# Reading a minibinder interface, side chain by side chain

The target is bacterial 6-carboxy-5,6,7,8-tetrahydropterin synthase.

Target sequence: MANIYTDSMYEVTVQHTFSAAHAITLGGQAEPIHGHDWRVHVTLAGQSLDDDGLLCDFHAVEEALGAICQPFHNRSLNEITPFDRLNPTAELVARHIADRLALSKALSSDRLHIASVSVEEAPGCTATYRPERRP

Starting minibinder sequence: GIVVDIEAEQNGDKYFADIMARPEDAPITEYFYPFQFSSELKKKLIDILDIDNDGLASKENIEENKDEITELVKKEIEEQLKEQ

Folding the sequences together gives this model.
Amino acid sequence: MANIYTDSMYEVTVQHTFSAAHAITLGGQAEPIHGHDWRVHVTLAGQSLDDDGLLCDFHAVEEALGAICQPFHNRSLNEITPFDRLNPTAELVARHIADRLALSKALSSDRLHIASVSVEEAPGCTATYRPERRP
Amino acid sequence: GIVVDIEAEQNGDKYFADIMARPEDAPITEYFYPFQFSSELKKKLIDILDIDNDGLASKENIEENKDEITELVKKEIEEQLKEQ
């Protein structure tokens, strides 16, 4: 019997928070440094579950996300690669996290991809990056 | 041509492999990063660098494999640009 449910997509979301300061440049003018509690949501997607009904190992993904964010904690983003040369906007922080996760072994399955990375730098102020899928 | 930059960024006792690629003279906002690489290339990079579940590798693995990684990335980005 053919399985007609194969077009469905499962998503799981993993969250991590860190405290960091940043100063952004607008129109060539640097604004004052200020701090935020940053909240990151990484959403993974796939069509298949394993025999236990799981899309992925949440713990492994959470550890990878934590490792990516740890250098930022209690620091100024402007002092840390790549934000020592890129404007540390929420948009670019989200893109950076997606870039680092792209080579994580925890996410190397063909069944699984990064659907989005969301970065909230203040309550209600969220930037979301949606990487394009590659075949 | 394509320029590929590979840097090792320390995180504790291990390192992230920061890989980016661009046509010469491209602005920094137009660089290619690993999330734009094919699944096949990403798997090869993970295997070559022995990248772990946290996305980290040894500095030695990154430094010793820079030439091979550069050629693989150049080939893929050249192919992607031809499709445009």

Every structure and change in binding described here is a computer prediction, with no laboratory measurement behind it.

## The binder's strands and nearby loops

What does p.Glu9Val/p.Phe16Leu do to the starting binder? On the binder's first strand, Glu9 hydrogen-bonds to target Thr81. On its second, Phe16 rests against target Ala67, Ile68 and Arg100.

Result: The pair is predicted to destabilize the complex greatly, so the start remains the parent sequence, the best so far and the basis for the next design. No reliable binding arrangement emerges. Leucine may be a poor substitute for the flat ring, and valine cannot make glutamate's hydrogen bond.

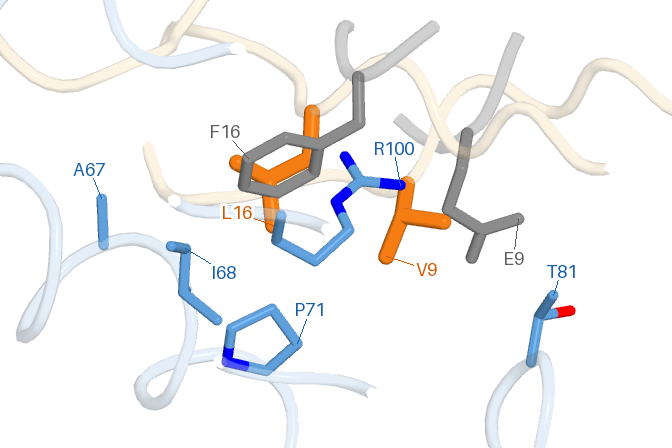
Binder p.Glu9Val/p.Phe16Leu, with old side chains in gray, new ones in orange, and target Ala67, Ile68, Thr81 and Arg100 in blue. Each close-up shows one of several predicted models, with close polar atoms joined by dashes; only those that persist from model to model count as bonds in the text.

How does p.Glu9Ala/p.Asn53Tyr fare? It trims the side chain that reaches target Thr81 and enlarges binder loop residue Asn53, which touches target Ala106 and hydrogen-bonds through its backbone to target Ser104.

Result: Predicted stability is about the same, and the parent sequence stays. Ala9 only grazes target Arg100, while Tyr53 keeps the backbone bond and lies against target Lys105 and Ala106. The bond to target Thr81 therefore looks dispensable.

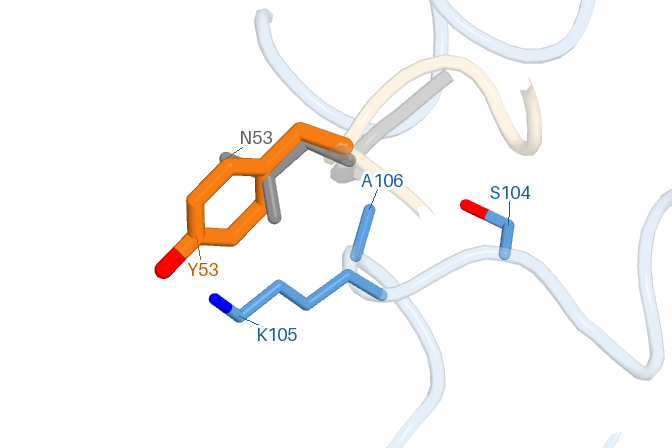
Binder p.Asn53Tyr beside target Ser104, Lys105 and Ala106.

What about p.Glu9Val/p.Phe16Met? Valine again replaces the partner of target Thr81, and a flexible chain replaces the ring against target Ala67, Ile68 and Arg100.

Result: A large destabilization is predicted, with no trustworthy placement of the binder. Hydrophobicity alone may be insufficient at position 16, although Val9 could also be responsible.

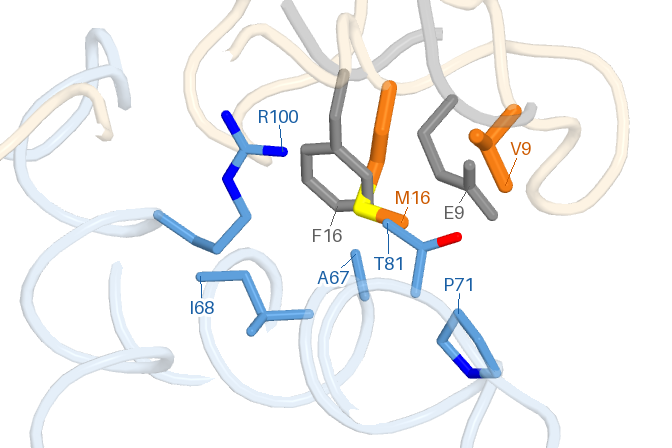
Binder p.Glu9Val/p.Phe16Met near target Ala67, Ile68, Thr81 and Arg100.

What happens with p.Phe16Met/p.Gln36Asn? The same ring replacement now accompanies a shortening of binder loop residue Gln36, whose backbone hydrogen-bonds to target Arg134.

Result: This design is predicted to destabilize the complex, and its contacts are too uncertain to read. Losing Phe16 is common to the setbacks so far, which suggests that the ring matters.

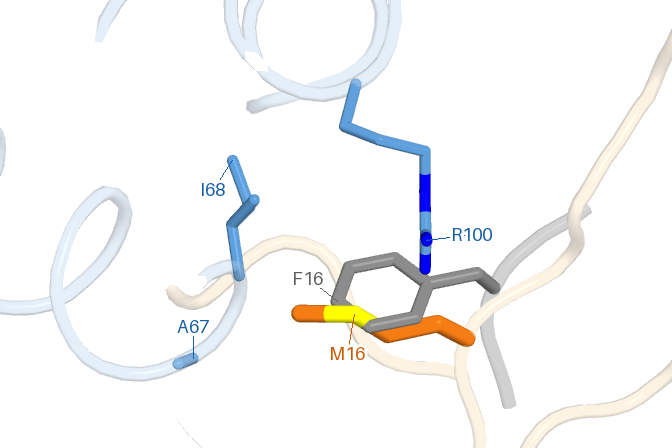
Binder p.Phe16Met with target Ala67, Ile68 and Arg100.

How does the complex respond to p.Asn11Leu/p.Pro34Arg? Asn11, on the binder's first strand, hydrogen-bonds to the backbone of target Ala67. Pro34, in a binder loop, sits against target Asp99 and Leu103.

Result: The mutations are predicted to stabilize the complex greatly, and this becomes the parent sequence. Leu11 lies against target Ala67 and Gln70, while Arg34 finds no lasting partner. The loop's contacts shift: binder Phe32 meets target Leu86 as binder Ile28 leaves it, Gln36 bonds to target Tyr129, and Phe35 draws away from target Arg95 and Asp99. Leucine's nonpolar contact with the helix is a plausible cause, though the loop changes too.

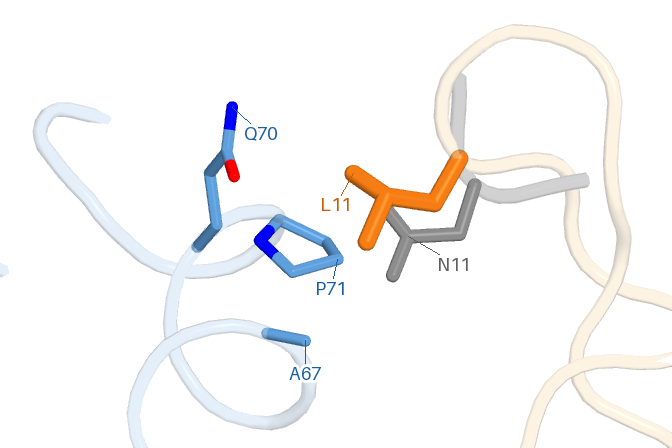
Binder p.Asn11Leu beside target Ala67, Gln70 and Pro71.

## The target's tail and helical face

What follows from p.Ser39Asp/p.Asp54Asn? Ser39, in the binder's first helix, touches target Pro135 and bonds to the backbone of target Arg134 through both backbone and side chain. Binder loop residue Asp54 lies against target Ala64 and Ala67, close to the target's negatively charged Glu63.

Result: The pair is predicted to stabilize the complex, and both mutations are carried forward. Asp39 retains the bond between backbones, and Asn54 adds a hydrogen bond to the backbone of target Ala64. A neutral amide probably relieves repulsion from target Glu63, but neither mutation is tested alone.

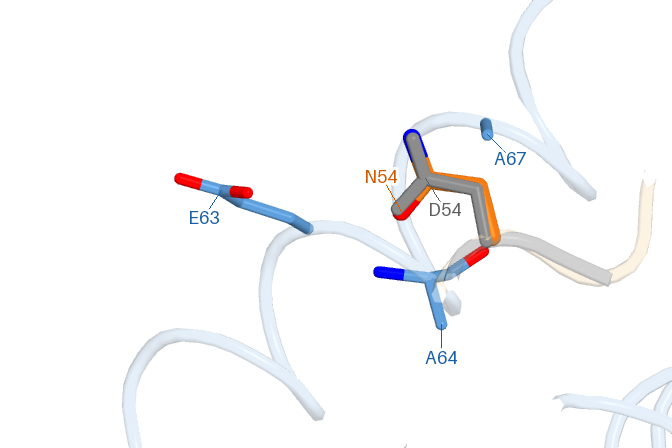
Binder p.Asp54Asn with target Glu63, Ala64 and Ala67.

Where does p.Leu11Asn/p.Phe35Ser lead? In the parent sequence, Leu11 covers target Ala67, Gln70 and Pro71, whereas loop residue Phe35 just brushes target Arg95.

Result: The complex is predicted to be destabilized. Asn11 returns to bonding with the backbone of target Ala67. Ser35 nestles among target Ala98, Asp99 and Pro131 and hydrogen-bonds to target Asp99 and Tyr129, the latter losing its bond to binder Gln36. Giving up leucine's contacts may outweigh what serine adds.

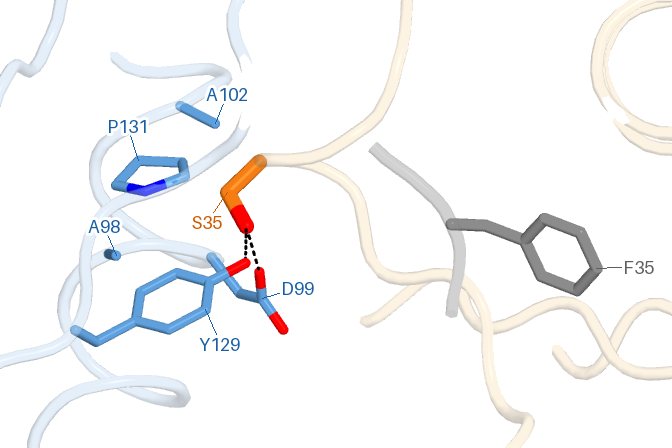
Binder p.Phe35Ser near target Ala98, Asp99, Tyr129 and Pro131, with the old binder superimposed on the new pose.

What is the effect of p.Asp39Met/p.Asp52Tyr? Both binder aspartates make backbone-to-backbone hydrogen bonds: helix residue Asp39 with target Arg134, and loop residue Asp52 with target Lys105. Asp39 also touches target Pro135.

Result: The prediction is a strongly destabilized complex with no dependable geometry. Backbone bonds do not directly require aspartate, so the old contacts leave this unexplained.

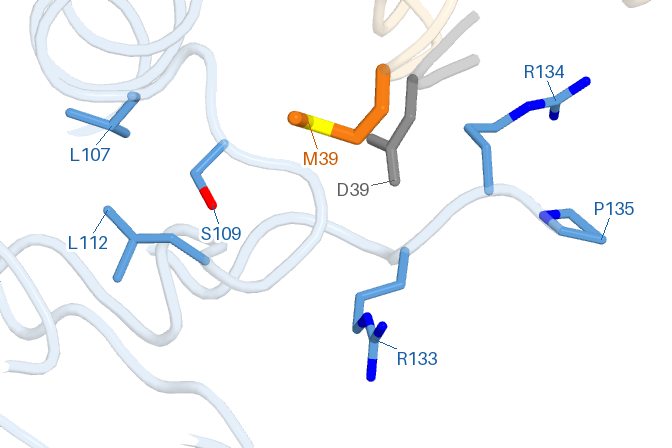
Binder p.Asp39Met near target Leu107, Leu112, Arg133, Arg134 and Pro135.

How does p.Asp18Gln/p.Tyr33Met compare? Asp18, on the binder's second strand, forms a salt bridge with target Arg100, and binder loop residue Tyr33 leans on target Leu92.

Result: Predicted stability is essentially unchanged, and neither mutation is kept. Gln18 hydrogen-bonds to target Arg100 and touches target Thr81, while Met33 still meets target Leu92. A neutral polar partner seems able to stand in for the salt bridge.

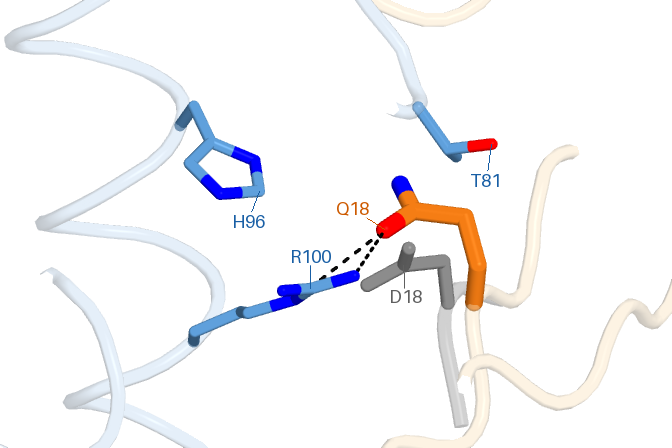
Binder p.Asp18Gln with target Thr81, His96 and Arg100.

What do the aromatic rings of p.Leu11Phe/p.Gln80Tyr bring? Leu11 contacts target Ala67, Gln70 and Pro71, and Gln80, in the binder's second helix, rests on target Arg134.

Result: Together they are predicted to destabilize the complex. Phe11 reaches the same residues as leucine, but Tyr80 hardly meets target Arg134, which also loses a salt bridge to binder Glu83. The cost may lie at the target's tail, though a poorer fit at position 11 is also possible.

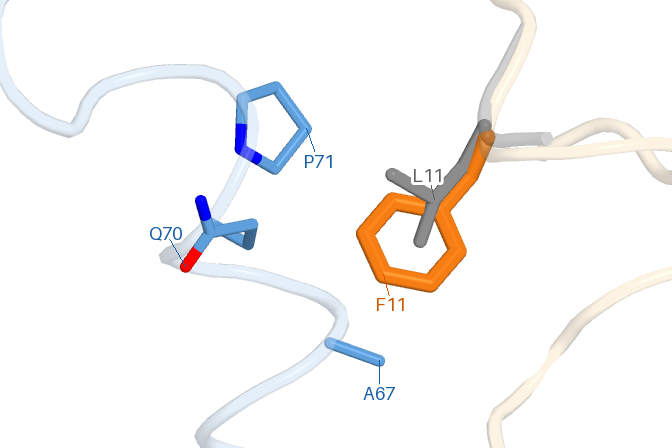
Binder p.Leu11Phe beside target Ala67, Gln70 and Pro71.

What does p.Arg34Pro/p.Phe35Ser do in the binder's loop? Arg34 has no consistent target contact, and Phe35 only skims target Arg95.

Result: This design is predicted to stabilize the complex and becomes the parent sequence. Pro34 regains target Asp99 and Leu103. Ser35 fits against target Ala98, Asp99, Tyr129 and Pro131, hydrogen-bonding to the aspartate and tyrosine, and binder Tyr33 settles onto target Arg95 and Asp99. Some contacts lapse, including the bond from Gln36 to target Tyr129. Serine also appeared in the less favorable design with Asn11 and Arg34, so any benefit may depend on keeping Leu11, on proline stiffening the loop, or on both.

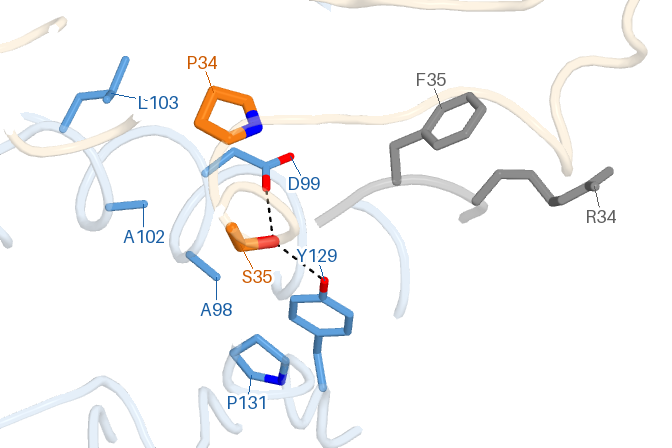
Binder p.Arg34Pro/p.Phe35Ser near target Asp99, Leu103, Tyr129 and Pro131, with the old binder superimposed on the new pose.

## Around target Arg100 and Leu103

What comes of p.Phe16Ile/p.Asp52Leu? Binder Phe16 now lies against target Ile68 and Arg100, and the backbone of Asp52 pairs with that of target Lys105.

Result: A large predicted destabilization follows. Leu52 preserves the backbone bond, but Ile16 touches only target Arg100, and binder Glu7 loses its salt bridge to target Arg85. Isoleucine may be unable to span the ring's site. This is also another setback involving Asp52, whose side chain might help shape its loop.

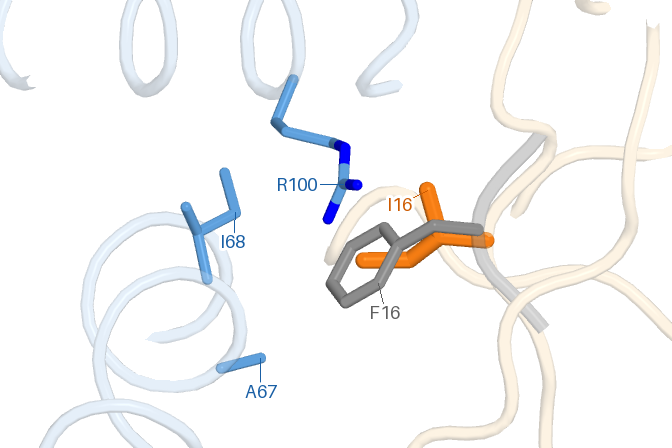
Binder p.Phe16Ile with target Ala67, Ile68 and Arg100.

How about p.Phe16Ser/p.Gln36Lys? A small polar group replaces the ring against target Ile68 and Arg100, while lysine replaces a loop glutamine that only grazes target Tyr129 and Arg134.

Result: The pair is predicted to destabilize the complex. Ser16 hydrogen-bonds to target Arg100 but misses target Ile68, and Lys36 stays peripheral. Binder Leu11 also loses target Ala67 and Pro71, hinting that the ring helps seat the neighboring strand.

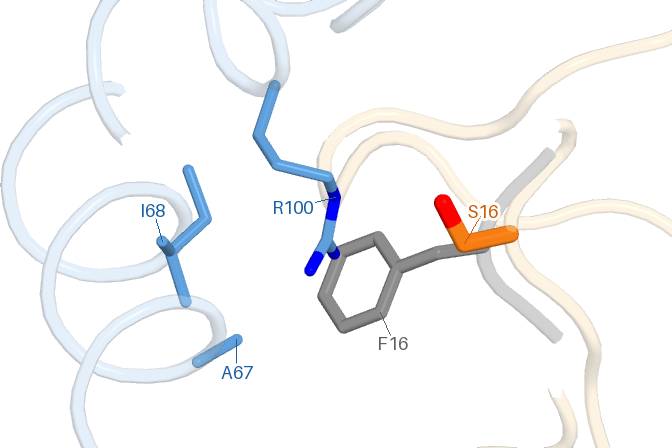
Binder p.Phe16Ser near target Ala67, Ile68 and Arg100.

What changes with p.Glu7Asp/p.Ile46Asn? Glu7, on the binder's first strand, forms the salt bridge to target Arg85. Ile46, in its first helix, presses against target Leu103 and Lys105.

Result: The complex is predicted to be greatly destabilized, and the binder cannot be placed with confidence. Aspartate has less reach than glutamate, and asparagine is a polar replacement in a nonpolar contact. Either could account for the loss.

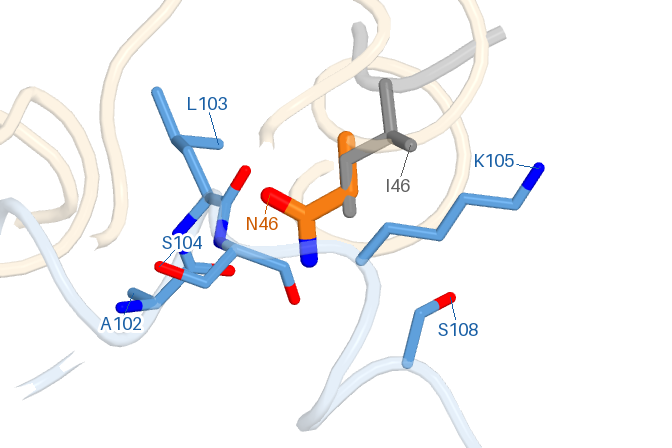
Binder p.Ile46Asn near target Leu103, Lys105 and Ser108, with the variant superimposed on the earlier design's pose.

How does p.Lys42Arg/p.Ile51Asn play out? Lys42, in the binder's first helix, lies along target Ala102 and Leu103, and binder loop residue Ile51 touches that same leucine.

Result: No appreciable change in stability is predicted, so the parent sequence stands. Arg42 hydrogen-bonds to the backbone of target Ala102, and Asn51 to that of target Leu103. These polar contacts may offset the lost nonpolar ones.

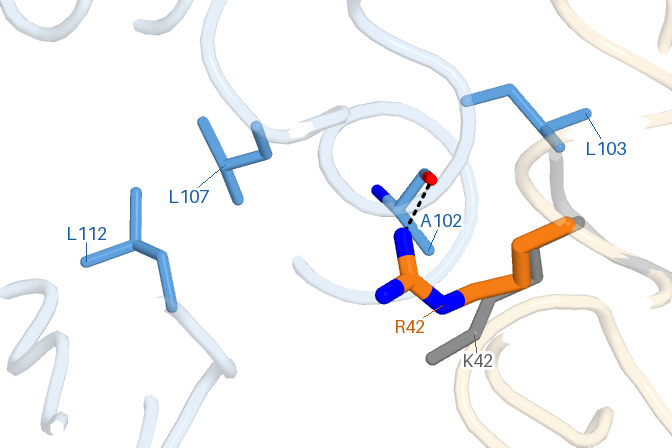
Binder p.Lys42Arg with target Ala102, Leu103, Leu107 and Leu112.

What do the charged side chains of p.Phe16Glu/p.Lys43Arg do? Binder Phe16 spans target Ile68 and Arg100, while Lys43, in the first helix, scarcely reaches target Asp110.

Result: They are predicted to destabilize the complex sharply, even though Glu16 forms a salt bridge with target Arg100 and Arg43 with target Asp110. Contact with target Ile68 disappears, as do the salt bridges from binder Glu7 and Asp18. The new charge pairs apparently cannot repay those losses.

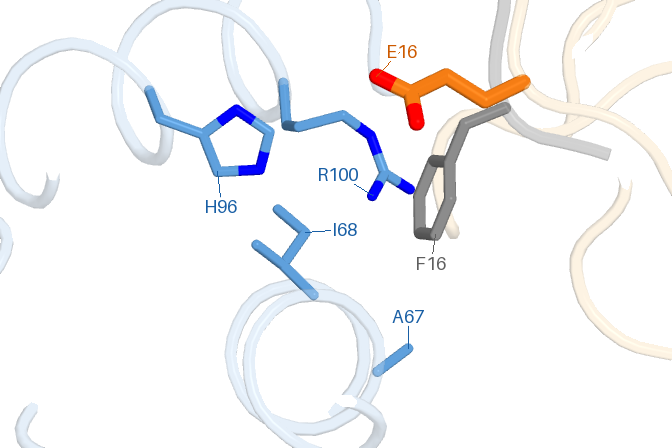
Binder p.Phe16Glu beside target Ala67, Ile68, His96 and Arg100.

What is the outcome of p.Pro34Tyr/p.Leu45Tyr? Binder loop residue Pro34 meets target Asp99 and Leu103, and Leu45 reaches the same leucine from the binder's first helix.

Result: Strong destabilization is predicted, without a credible bound arrangement. The tyrosines may crowd target Leu103. Since an earlier parent sequence accommodates arginine at position 34, the loss of proline alone seems an unlikely explanation.

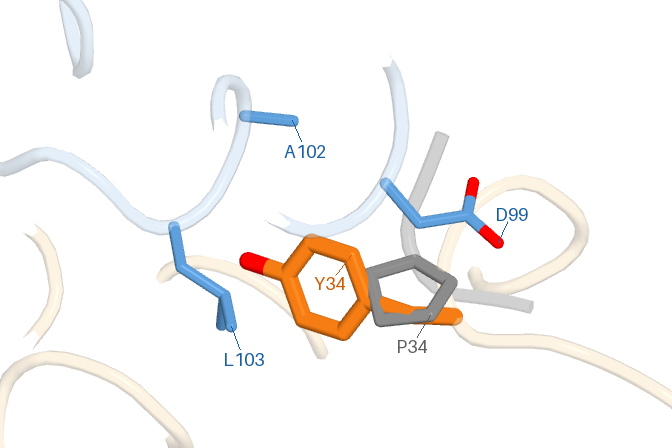
Binder p.Pro34Tyr with target Asp99, Ala102 and Leu103.

How does p.Phe16Trp/p.Phe37Asp fare? It enlarges the ring against target Ile68 and Arg100 and puts a charge in place of binder loop residue Phe37, which lightly brushes target Arg134.

Result: This design is predicted to destabilize the complex greatly, and its contacts are uncertain. Tryptophan may be too bulky, or Phe37 may support the binder's own fold in a way aspartate cannot.

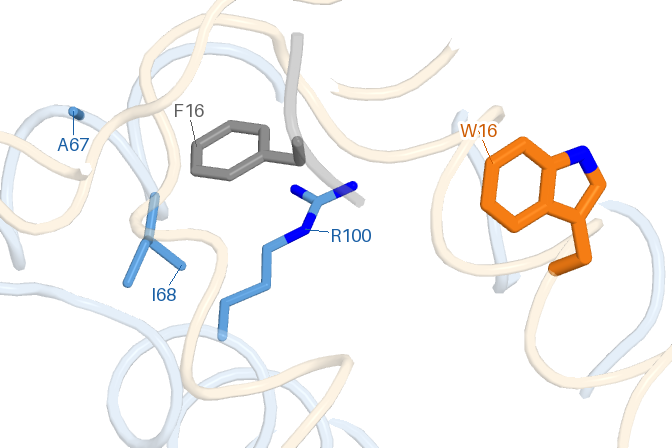
Binder p.Phe16Trp near target Ala67, Ile68 and Arg100, with the variant superimposed on the earlier design's pose.

## The whole interface

The best design overall carries p.Asn11Leu/p.Phe35Ser/p.Ser39Asp/p.Asp54Asn, with position 34 back at its original proline. Its interface is modelled with confidence, and it is predicted to form a far more stable complex than the start.

Final sequence: GIVVDIEAEQLGDKYFADIMARPEDAPITEYFYPSQFSDELKKKLIDILDIDNNGLASKENIEENKDEITELVKKEIEEQLKEQ

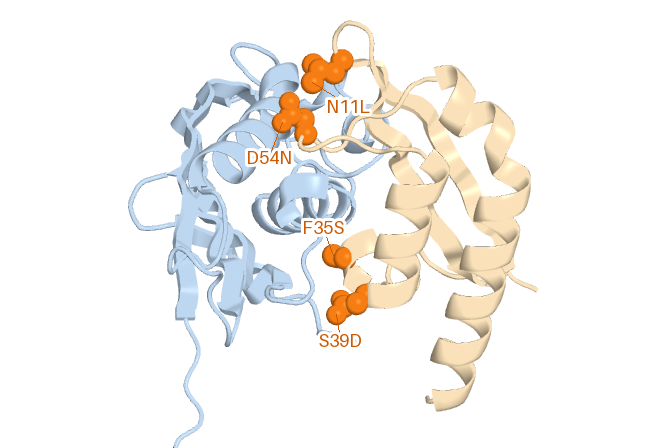
The whole final complex, with the target in pale blue, the binder in pale orange and side chains that differ from the start as orange spheres.

Because the mutations come in pairs, the preference at each position is an inference. On the binder's strands, the predictions favor Leu11 against target Ala67 and Pro71, and Phe16 against target Ile68 and Arg100. Beside them, Glu7 pairs with target Arg85, and position 18 offers an acid or amide to target Arg100. Around target Leu103, they favor compact nonpolar side chains at binder Pro34, Leu45 and Ile46, while positions 42 and 51 appear more tolerant.

The favored polar contacts come from a small hydroxyl side chain at binder position 35, bonding to target Asp99 and Tyr129 in the company of Pro34 and Leu11, and a neutral amide at 54 near target Glu63. Binder Asp39 and Asp52 hold the target's backbone at Arg134 and Lys105, and Asp39 also forms a salt bridge with target Arg133.

The predictions argue against replacing binder Phe16, since every design that does so fares worse. They also caution against bulky rings around target Leu103, a polar residue at binder position 46, a hydrophobic one at 52, and a negative charge beside target Glu63. Above all, they favor adding polar bonds while keeping the strands' nonpolar contacts intact.